# Editing a minibinder against TsaE

We start with a 70-residue minibinder that lays its fourth strand alongside a strand of its target, the tRNA threonylcarbamoyladenosine biosynthesis protein TsaE from Chloroflexota. Every structure and binding outcome here comes from computation, with no experimental measurement behind it.

The target: MPILDSRTLEFFSRSAEQTRRLGMRLGSLLEKGDVVWLQGDLGSGKTTLVQGIAQGWGSLDPVTSPTFVIVNMYRRPDQVNLYHLDAYRLQDATEAEDLDMELMLEQGALVVEWPERIAAALPEAYLKINMRWIADEQRGLVLLPQGERYDALIADFRRRVLGG

The starting binder: PPRPLKRFDLPIAPDRRLRVDVLGPNRFDVRVIGPPQNPQIVLVPIDENRYLRVDIDADGNVTVRLRPRR

The predicted pose of the binder on its target:
Amino acid sequence: MPILDSRTLEFFSRSAEQTRRLGMRLGSLLEKGDVVWLQGDLGSGKTTLVQGIAQGWGSLDPVTSPTFVIVNMYRRPDQVNLYHLDAYRLQDATEAEDLDMELMLEQGALVVEWPERIAAALPEAYLKINMRWIADEQRGLVLLPQGERYDALIADFRRRVLGG
Amino acid sequence: PPRPLKRFDLPIAPDRRLRVDVLGPNRFDVRVIGPPQNPQIVLVPIDENRYLRVDIDADGNVTVRLRPRR
């Protein structure tokens, strides 16, 4: 069993609905400029979590994950948007530089799938979420903050999820 | 009307596709087929040295930029 520090959270989800609800709580706490690193293999539940995040964010748009779309912008009425970047098909960080992610972070929050492919182009502070398939519909999620903003985010998230 | 040298017909949402016709080395016809939805960015590799960056706004209008691959 890996050793987790006091700023790391681990969750076990028994269903897609539980995964979506966890995403909703997280999305409600995200702010402009926040970056989420979303890691996990195919079938680990990443799209389901993003659906929840977008719903909790207040998105007017449904989440989709078509193969060739690199960025989806999910609109919110106040025009502080959620940018959903899927780096799976990007060659490297050089192609990511052409996306103008700095402008995205000036106008909203960013959720990146397959962030390891473009790590050099991403900010050094972020919330990392590792997702894994466990069994049947069960999924594991490990939330690891990097940076003071994300330490605070995790502390607030813990209070809301655990009641305390 | 001349046939495209190459056509990409890419799904970008369940009821929405991006069609890219390559008509010449620097000539492209790019359009969205389907109803307006959230804004998107699509990268379309057209050859080993170049790709198109296609920005799609909320009304389905496209802005196309030809970019080098590094």

The binder's P39 and I41 form backbone hydrogen bonds with target M73, I70 and V71. Nearby, binder L10, I12, V42 and L43 cover target F68, V69, I70 and L99, while binder N38 and Q40 hydrogen-bond to target N72. On one flank, binder arginines pair with target E95, D98 and D100.

Each round edits the best design so far, which we'll call the template. Residues belong to the binder unless I assign them to the target.

## Round 1: L10Y, N38F, R53Y

Together, L10Y, N38F and R53Y are predicted to destabilize the complex severely. In the template, L10 touches target F68, N38 bonds to target N72, and R53 pairs with target D100. The aromatic replacements may disrupt those polar links, but the variant cannot be placed reliably enough to tell.

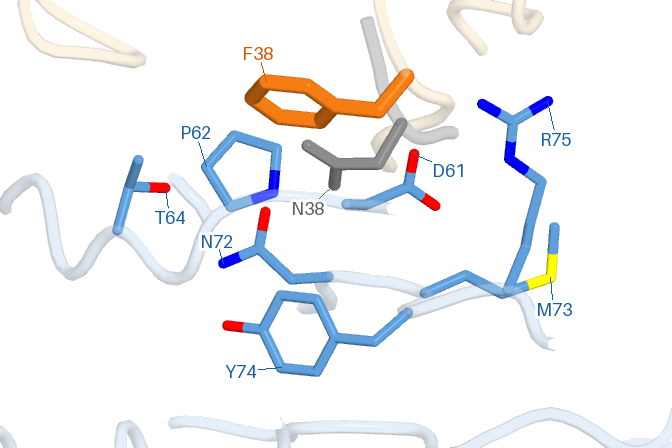
N38F near target D61, N72 and Y74, with the old side chain gray, the new one orange and target residues blue. In every panel, a dashed line is a polar contact in that particular model; only those that persist from model to model count as bonds in the text.

## Round 2: L43F, V62N

With L43F and V62N, predicted affinity increases. F43 keeps leucine's contacts with target I70 and L99 and also reaches target L90, while I41 gains target L99 and N38 loses target Y74. Position 62 makes no lasting contact, so fuller hydrophobic packing is the likelier explanation. Both edits enter the template.

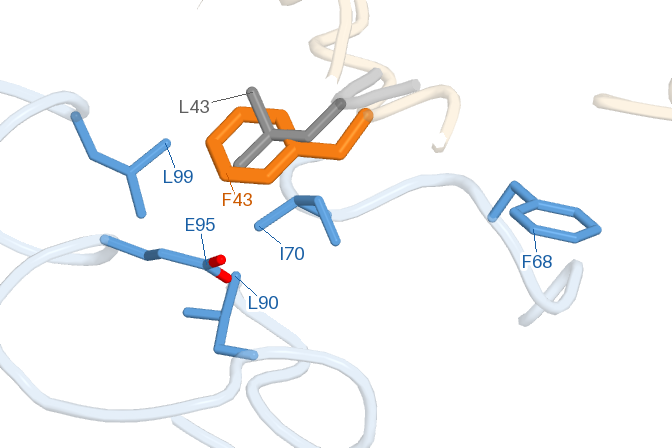
L43F among target I70, L90 and L99.

## Round 3: V42L, R69N

The pair V42L and R69N is expected to hurt. Leucine touches target F68 and V69 just as valine does, but N69 gives up arginine's contact with target Q91 and its salt bridge to target E95. Losing that charge may matter, though neighboring packing also thins. We keep the template.

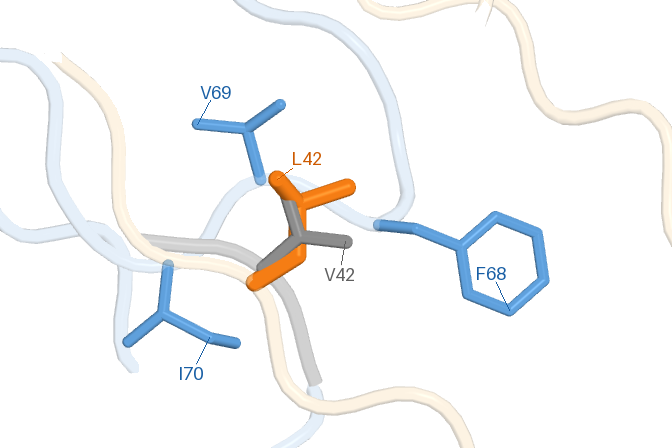
V42L beside target F68, V69 and I70.

## Round 4: N38H, N62V

The modelled interface deteriorates under N38H and N62V. Histidine preserves the hydrogen bond to target N72 and adds contact with target Y74, while position 62 stays out of the interface. These contacts don't explain the decline.

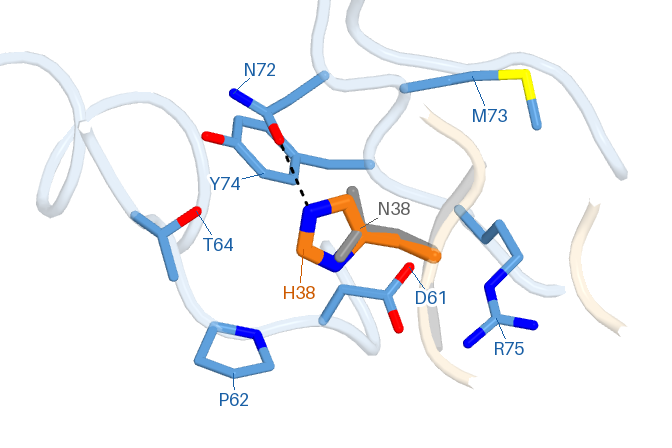
N38H with target D61, N72 and Y74.

## Round 5: D29E, Y51L, R67F

Next come D29E, Y51L and R67F, and predicted affinity decreases. Y51's hydroxyl and R67's charge both engage target D98, and their nonpolar replacements can supply neither the hydrogen bond nor the salt bridge. A new bridge from R65 to target D100 apparently fails to compensate. Position 29 has no stable partner either way.

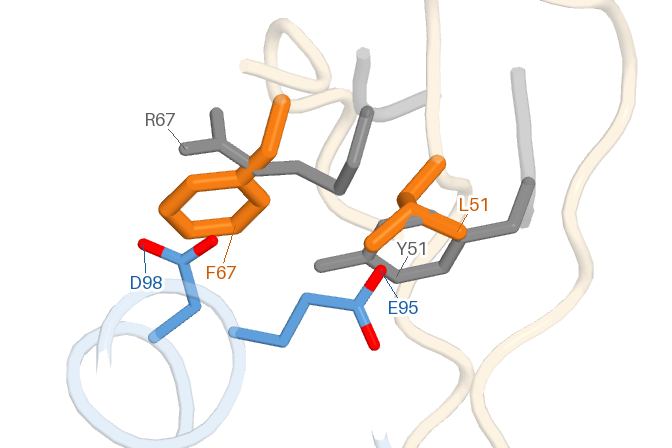
Y51L and R67F facing target E95 and D98.

## Round 6: P11V, N38R

Combining P11V with N38R is predicted to be strongly deleterious. Position 11 only grazes the target before and after. R38 bonds to target T64 and the backbone of target P62, but loses asparagine's hydrogen bond to target N72. Its longer reach may be a poor substitute for that original bond.

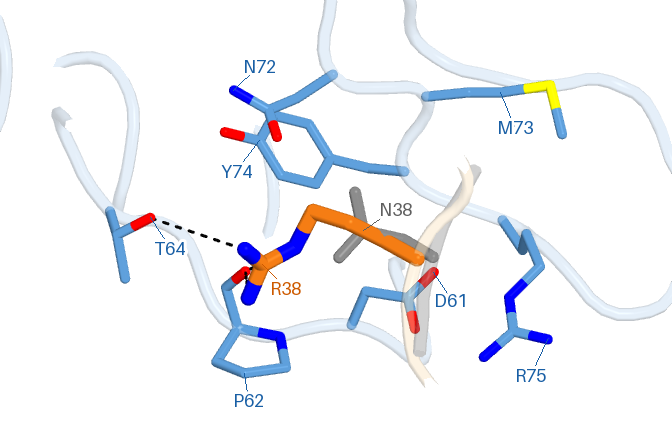
N38R near target P62, T64 and N72.

## Round 7: N38S, Y51E

N38S and Y51E are expected to hurt badly. No trustworthy arrangement emerges, so we can only reason from the template. Serine may be too short to reach target N72, and glutamate would put negative charge where tyrosine meets the target's acidic E95 and D98.

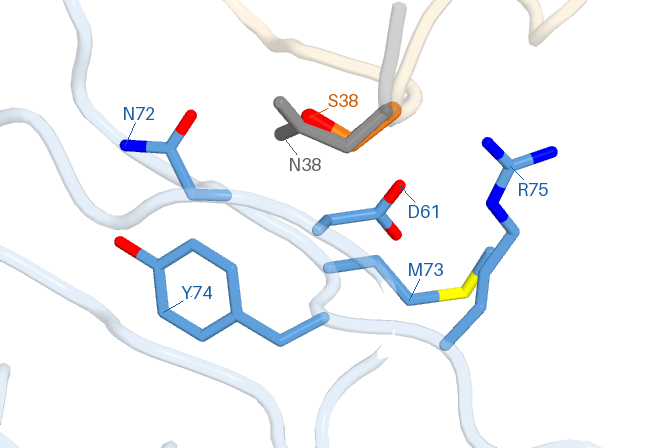
N38S beside target D61 and N72.

## Round 8: N38K, R69D

With N38K and R69D, predicted affinity decreases sharply. K38 hydrogen-bonds to target T64 instead of target N72, echoing arginine. D69 loses the salt bridge to target E95 and could repel that residue. Either edit might be responsible.

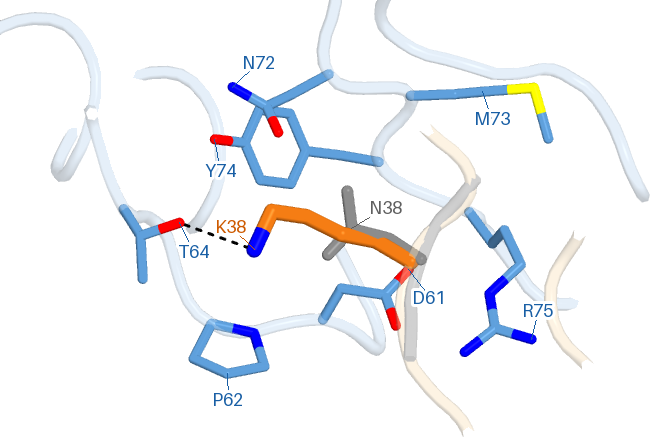
N38K among target D61, T64 and N72.

## Round 9: Q40L, Y51N

Introducing Q40L and Y51N is predicted to destabilize the complex. L40 still rests against target V69, but its side chain cannot hydrogen-bond to target N72. N51 bonds to target E95 rather than target D98, and R69 loses its bridge to target E95. Both polar networks seem to suffer.

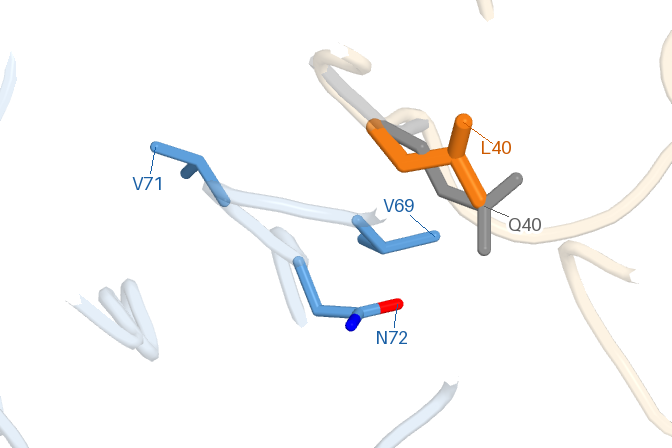
Q40L alongside target V69, V71 and N72.

## Round 10: P45I, R53K

P45I with R53K is predicted to be neutral. Lysine preserves arginine's charge and its hydrogen bond to the backbone of target D98, and neither proline nor isoleucine at 45 finds a steady partner. That fits a conservative exchange, and the round 2 template stays.

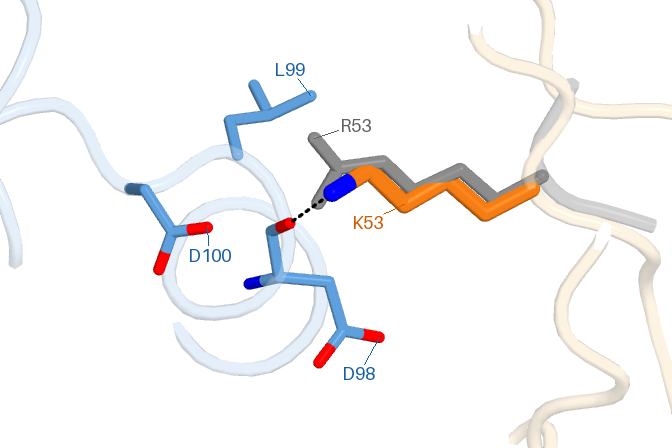
R53K near target D98, L99 and D100.

## Round 11: I12V, N38E, P39I

Taken together, I12V, N38E and P39I are predicted to be highly deleterious. The variant's placement is uncertain. Glutamate could repel target D61, and removing proline could loosen the loop that bonds to target M73. We can't separate these effects from shortening I12 over target V69.

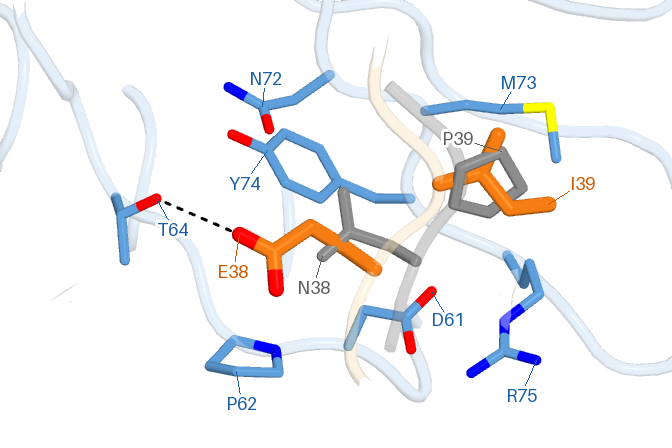
N38E and P39I with target D61, N72, M73 and R75.

## Round 12: I12Q, Q37E

After I12Q and Q37E, the modelled interface deteriorates. Isoleucine sits against target V69, whereas polar glutamine merely brushes that area. Position 37 skims target R75 in both designs, so the lost hydrophobic contact is the more visible suspect.

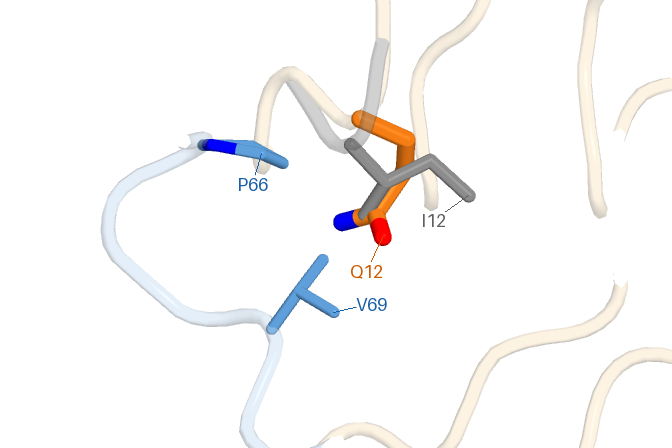
I12Q beside target P66 and V69.

## Round 13: Q37M, N38R

Q37M and N38R are predicted to destabilize the complex greatly. There is no dependable structure to inspect. Still, Q37 hardly engages the target, while N38 meets target D61 and N72, and the repeat of round 6's result points toward the arginine.

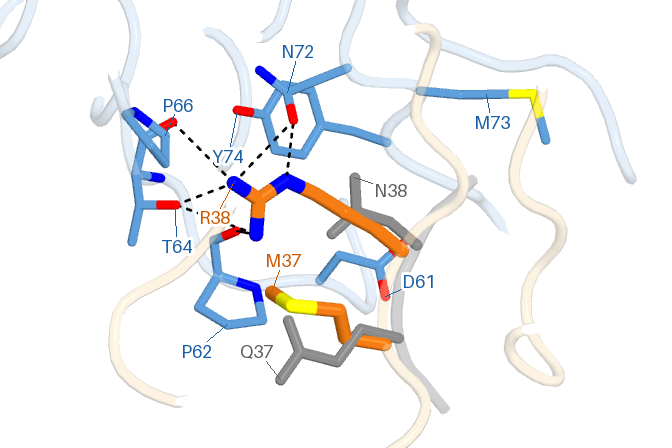
N38R and Q37M near target D61, T64 and N72.

## Round 14: P45D, R53I

The combination of P45D and R53I is expected to help. Where proline has no steady partner, D45 forms a salt bridge with target R89. I53 rests against target D98, and R65 takes over the hydrogen bond to that residue's backbone. The new charge pair plausibly contributes, although neither edit is tested alone. We carry both forward.

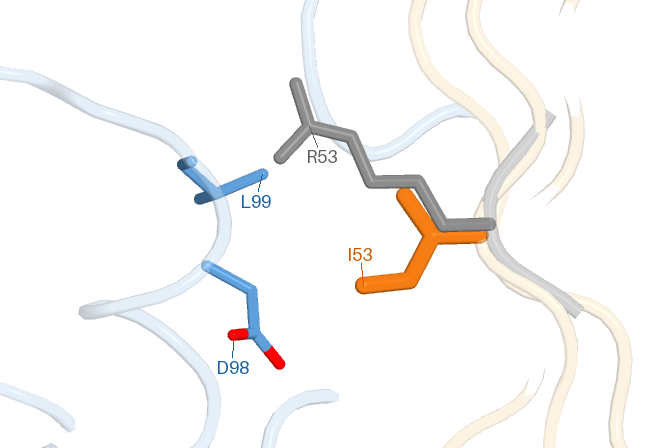
R53I beside target D98 and L99.

## Round 15: F8L, A13G, I33E

With F8L, A13G and I33E, predicted affinity is essentially unchanged. Positions 8 and 33 make no persistent contact, and position 13 only grazes target P66 as either residue. These peripheral sites appear tolerant, and the template stays as it is.

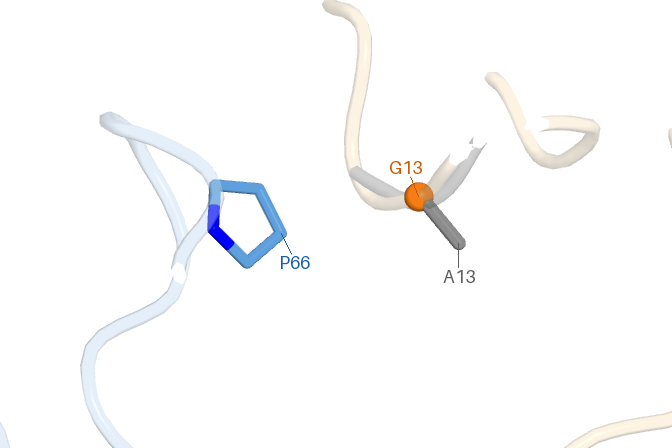
A13G next to target P66.

## Round 16: Q40Y, F43K, R69Y

The set Q40Y, F43K and R69Y is predicted to be neutral. The tyrosines forfeit the hydrogen bond to target N72 and the bridge to target E95. K43 loses contact with target L90 and L99, but makes its own bridge to target E95 and hydrogen-bonds with target F68 and R89. Gains may cancel losses, and none of these edits is kept.

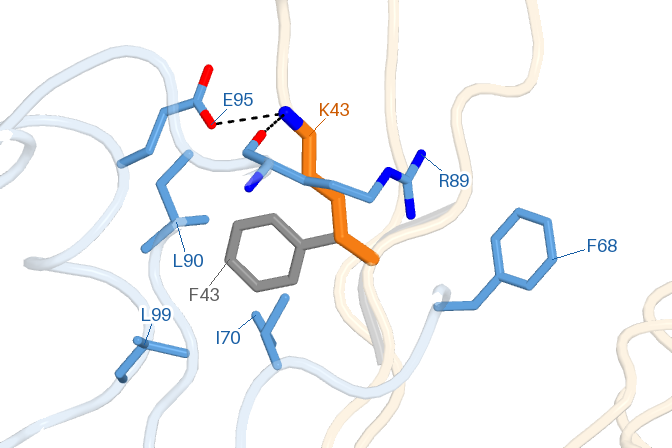
F43K among target F68, I70, R89 and E95.

## Round 17: P14A, Q40R

P14A and Q40R are expected to hurt. Alanine loses proline's contact with target T64, and R40 stays against target V69 without bonding to target N72. Packing by V42 and F43 also thins. New hydrogen bonds to the target's backbone elsewhere seem insufficient to offset this.

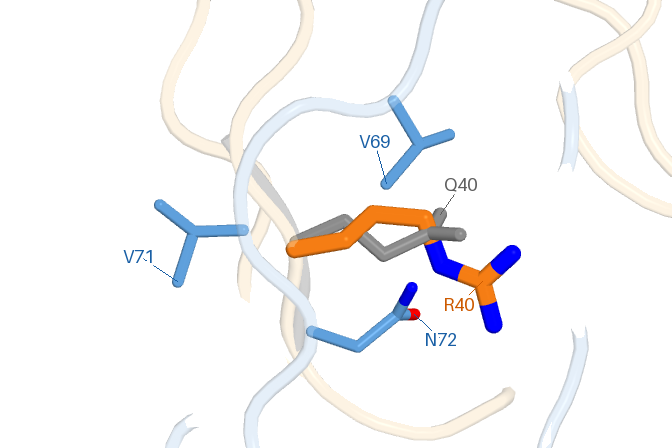
Q40R alongside target V69, V71 and N72.

## Round 18: P4L, I12V, F43L

With P4L, I12V and F43L, the modelled interface improves. Position 4 stays clear of the target, and V12 retains the contact with target V69. L43 lets go of target L90 and L99, keeps target I70, and hydrogen-bonds through its backbone to target F68 and R89.

Notice that this reverses an edit from round 2. Perhaps leucine lets the strand settle differently now that D45 and I53 are present, though the accompanying edits could also contribute. All three join the template.

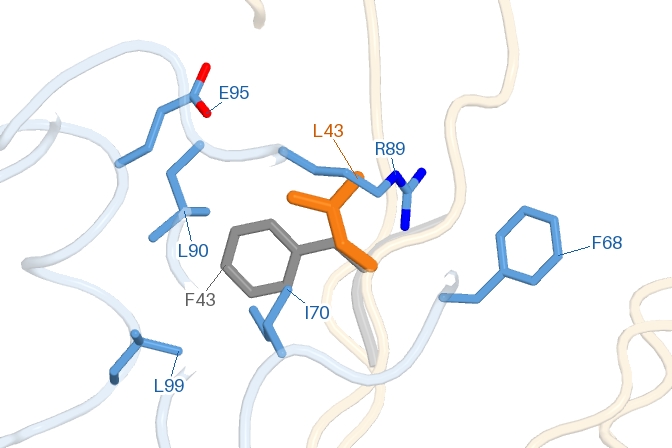
F43L with target F68, I70, R89 and L90.

## Round 19: P14H, N38Y, R69E

Under P14H, N38Y and R69E, predicted affinity decreases steeply. H14 loses contact with target T64, Y38 hydrogen-bonds there instead of to target N72, and E69 gives up the bridge to target E95. Each resembles a loss we have seen before, and any could contribute.

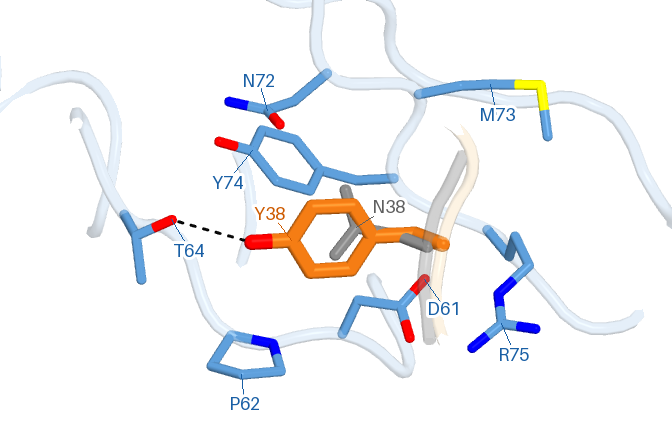
N38Y near target D61, T64, N72 and Y74.

## The resulting design

The best design overall comes from round 18. It carries P4L, I12V, P45D, R53I and V62N, with position 43 back at leucine. Its interface is modelled with confidence, and its predicted binding is far better than the starting design's.

Its sequence: PPRLLKRFDLPVAPDRRLRVDVLGPNRFDVRVIGPPQNPQIVLVDIDENRYLIVDIDADGNNTVRLRPRR

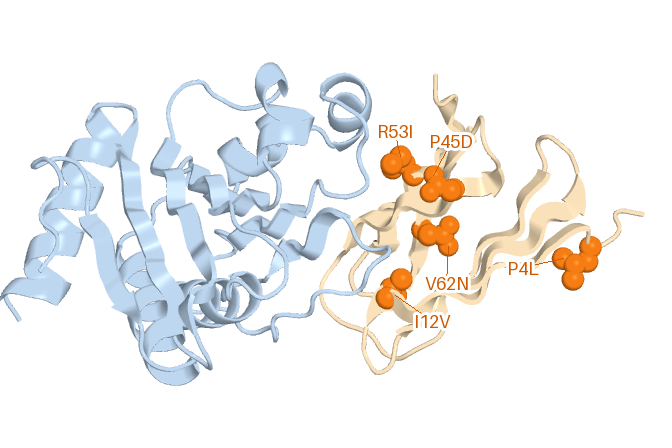
The whole final complex, with the target pale blue, the binder pale orange and side chains that differ from the start as orange spheres.

## What TsaE wants from a binder

The predictions favor backbone pairing from binder positions 39, 41 and 43 to the target stretch from F68 to M73. Around it, they favor nonpolar side chains at 10, 12, 41, 42 and 43, with prolines retained at 14 and 39. The choice between leucine and phenylalanine at 43 appears to depend on context, and even lysine is tolerated in one combination.

Beside target N72, they favor the amides N38 and Q40. Every design replacing N38 fares worse in the models, usually by a wide margin, although each carries other edits too.

On the flanks, they favor complementary charges: D45 opposite target R89, and R65, R67 and R69 opposite target D98 and E95, with Y51 alongside. They argue against acids at 51 or 69, a polar residue at 12, and removing a hydrogen bond or salt bridge without another residue taking over its job.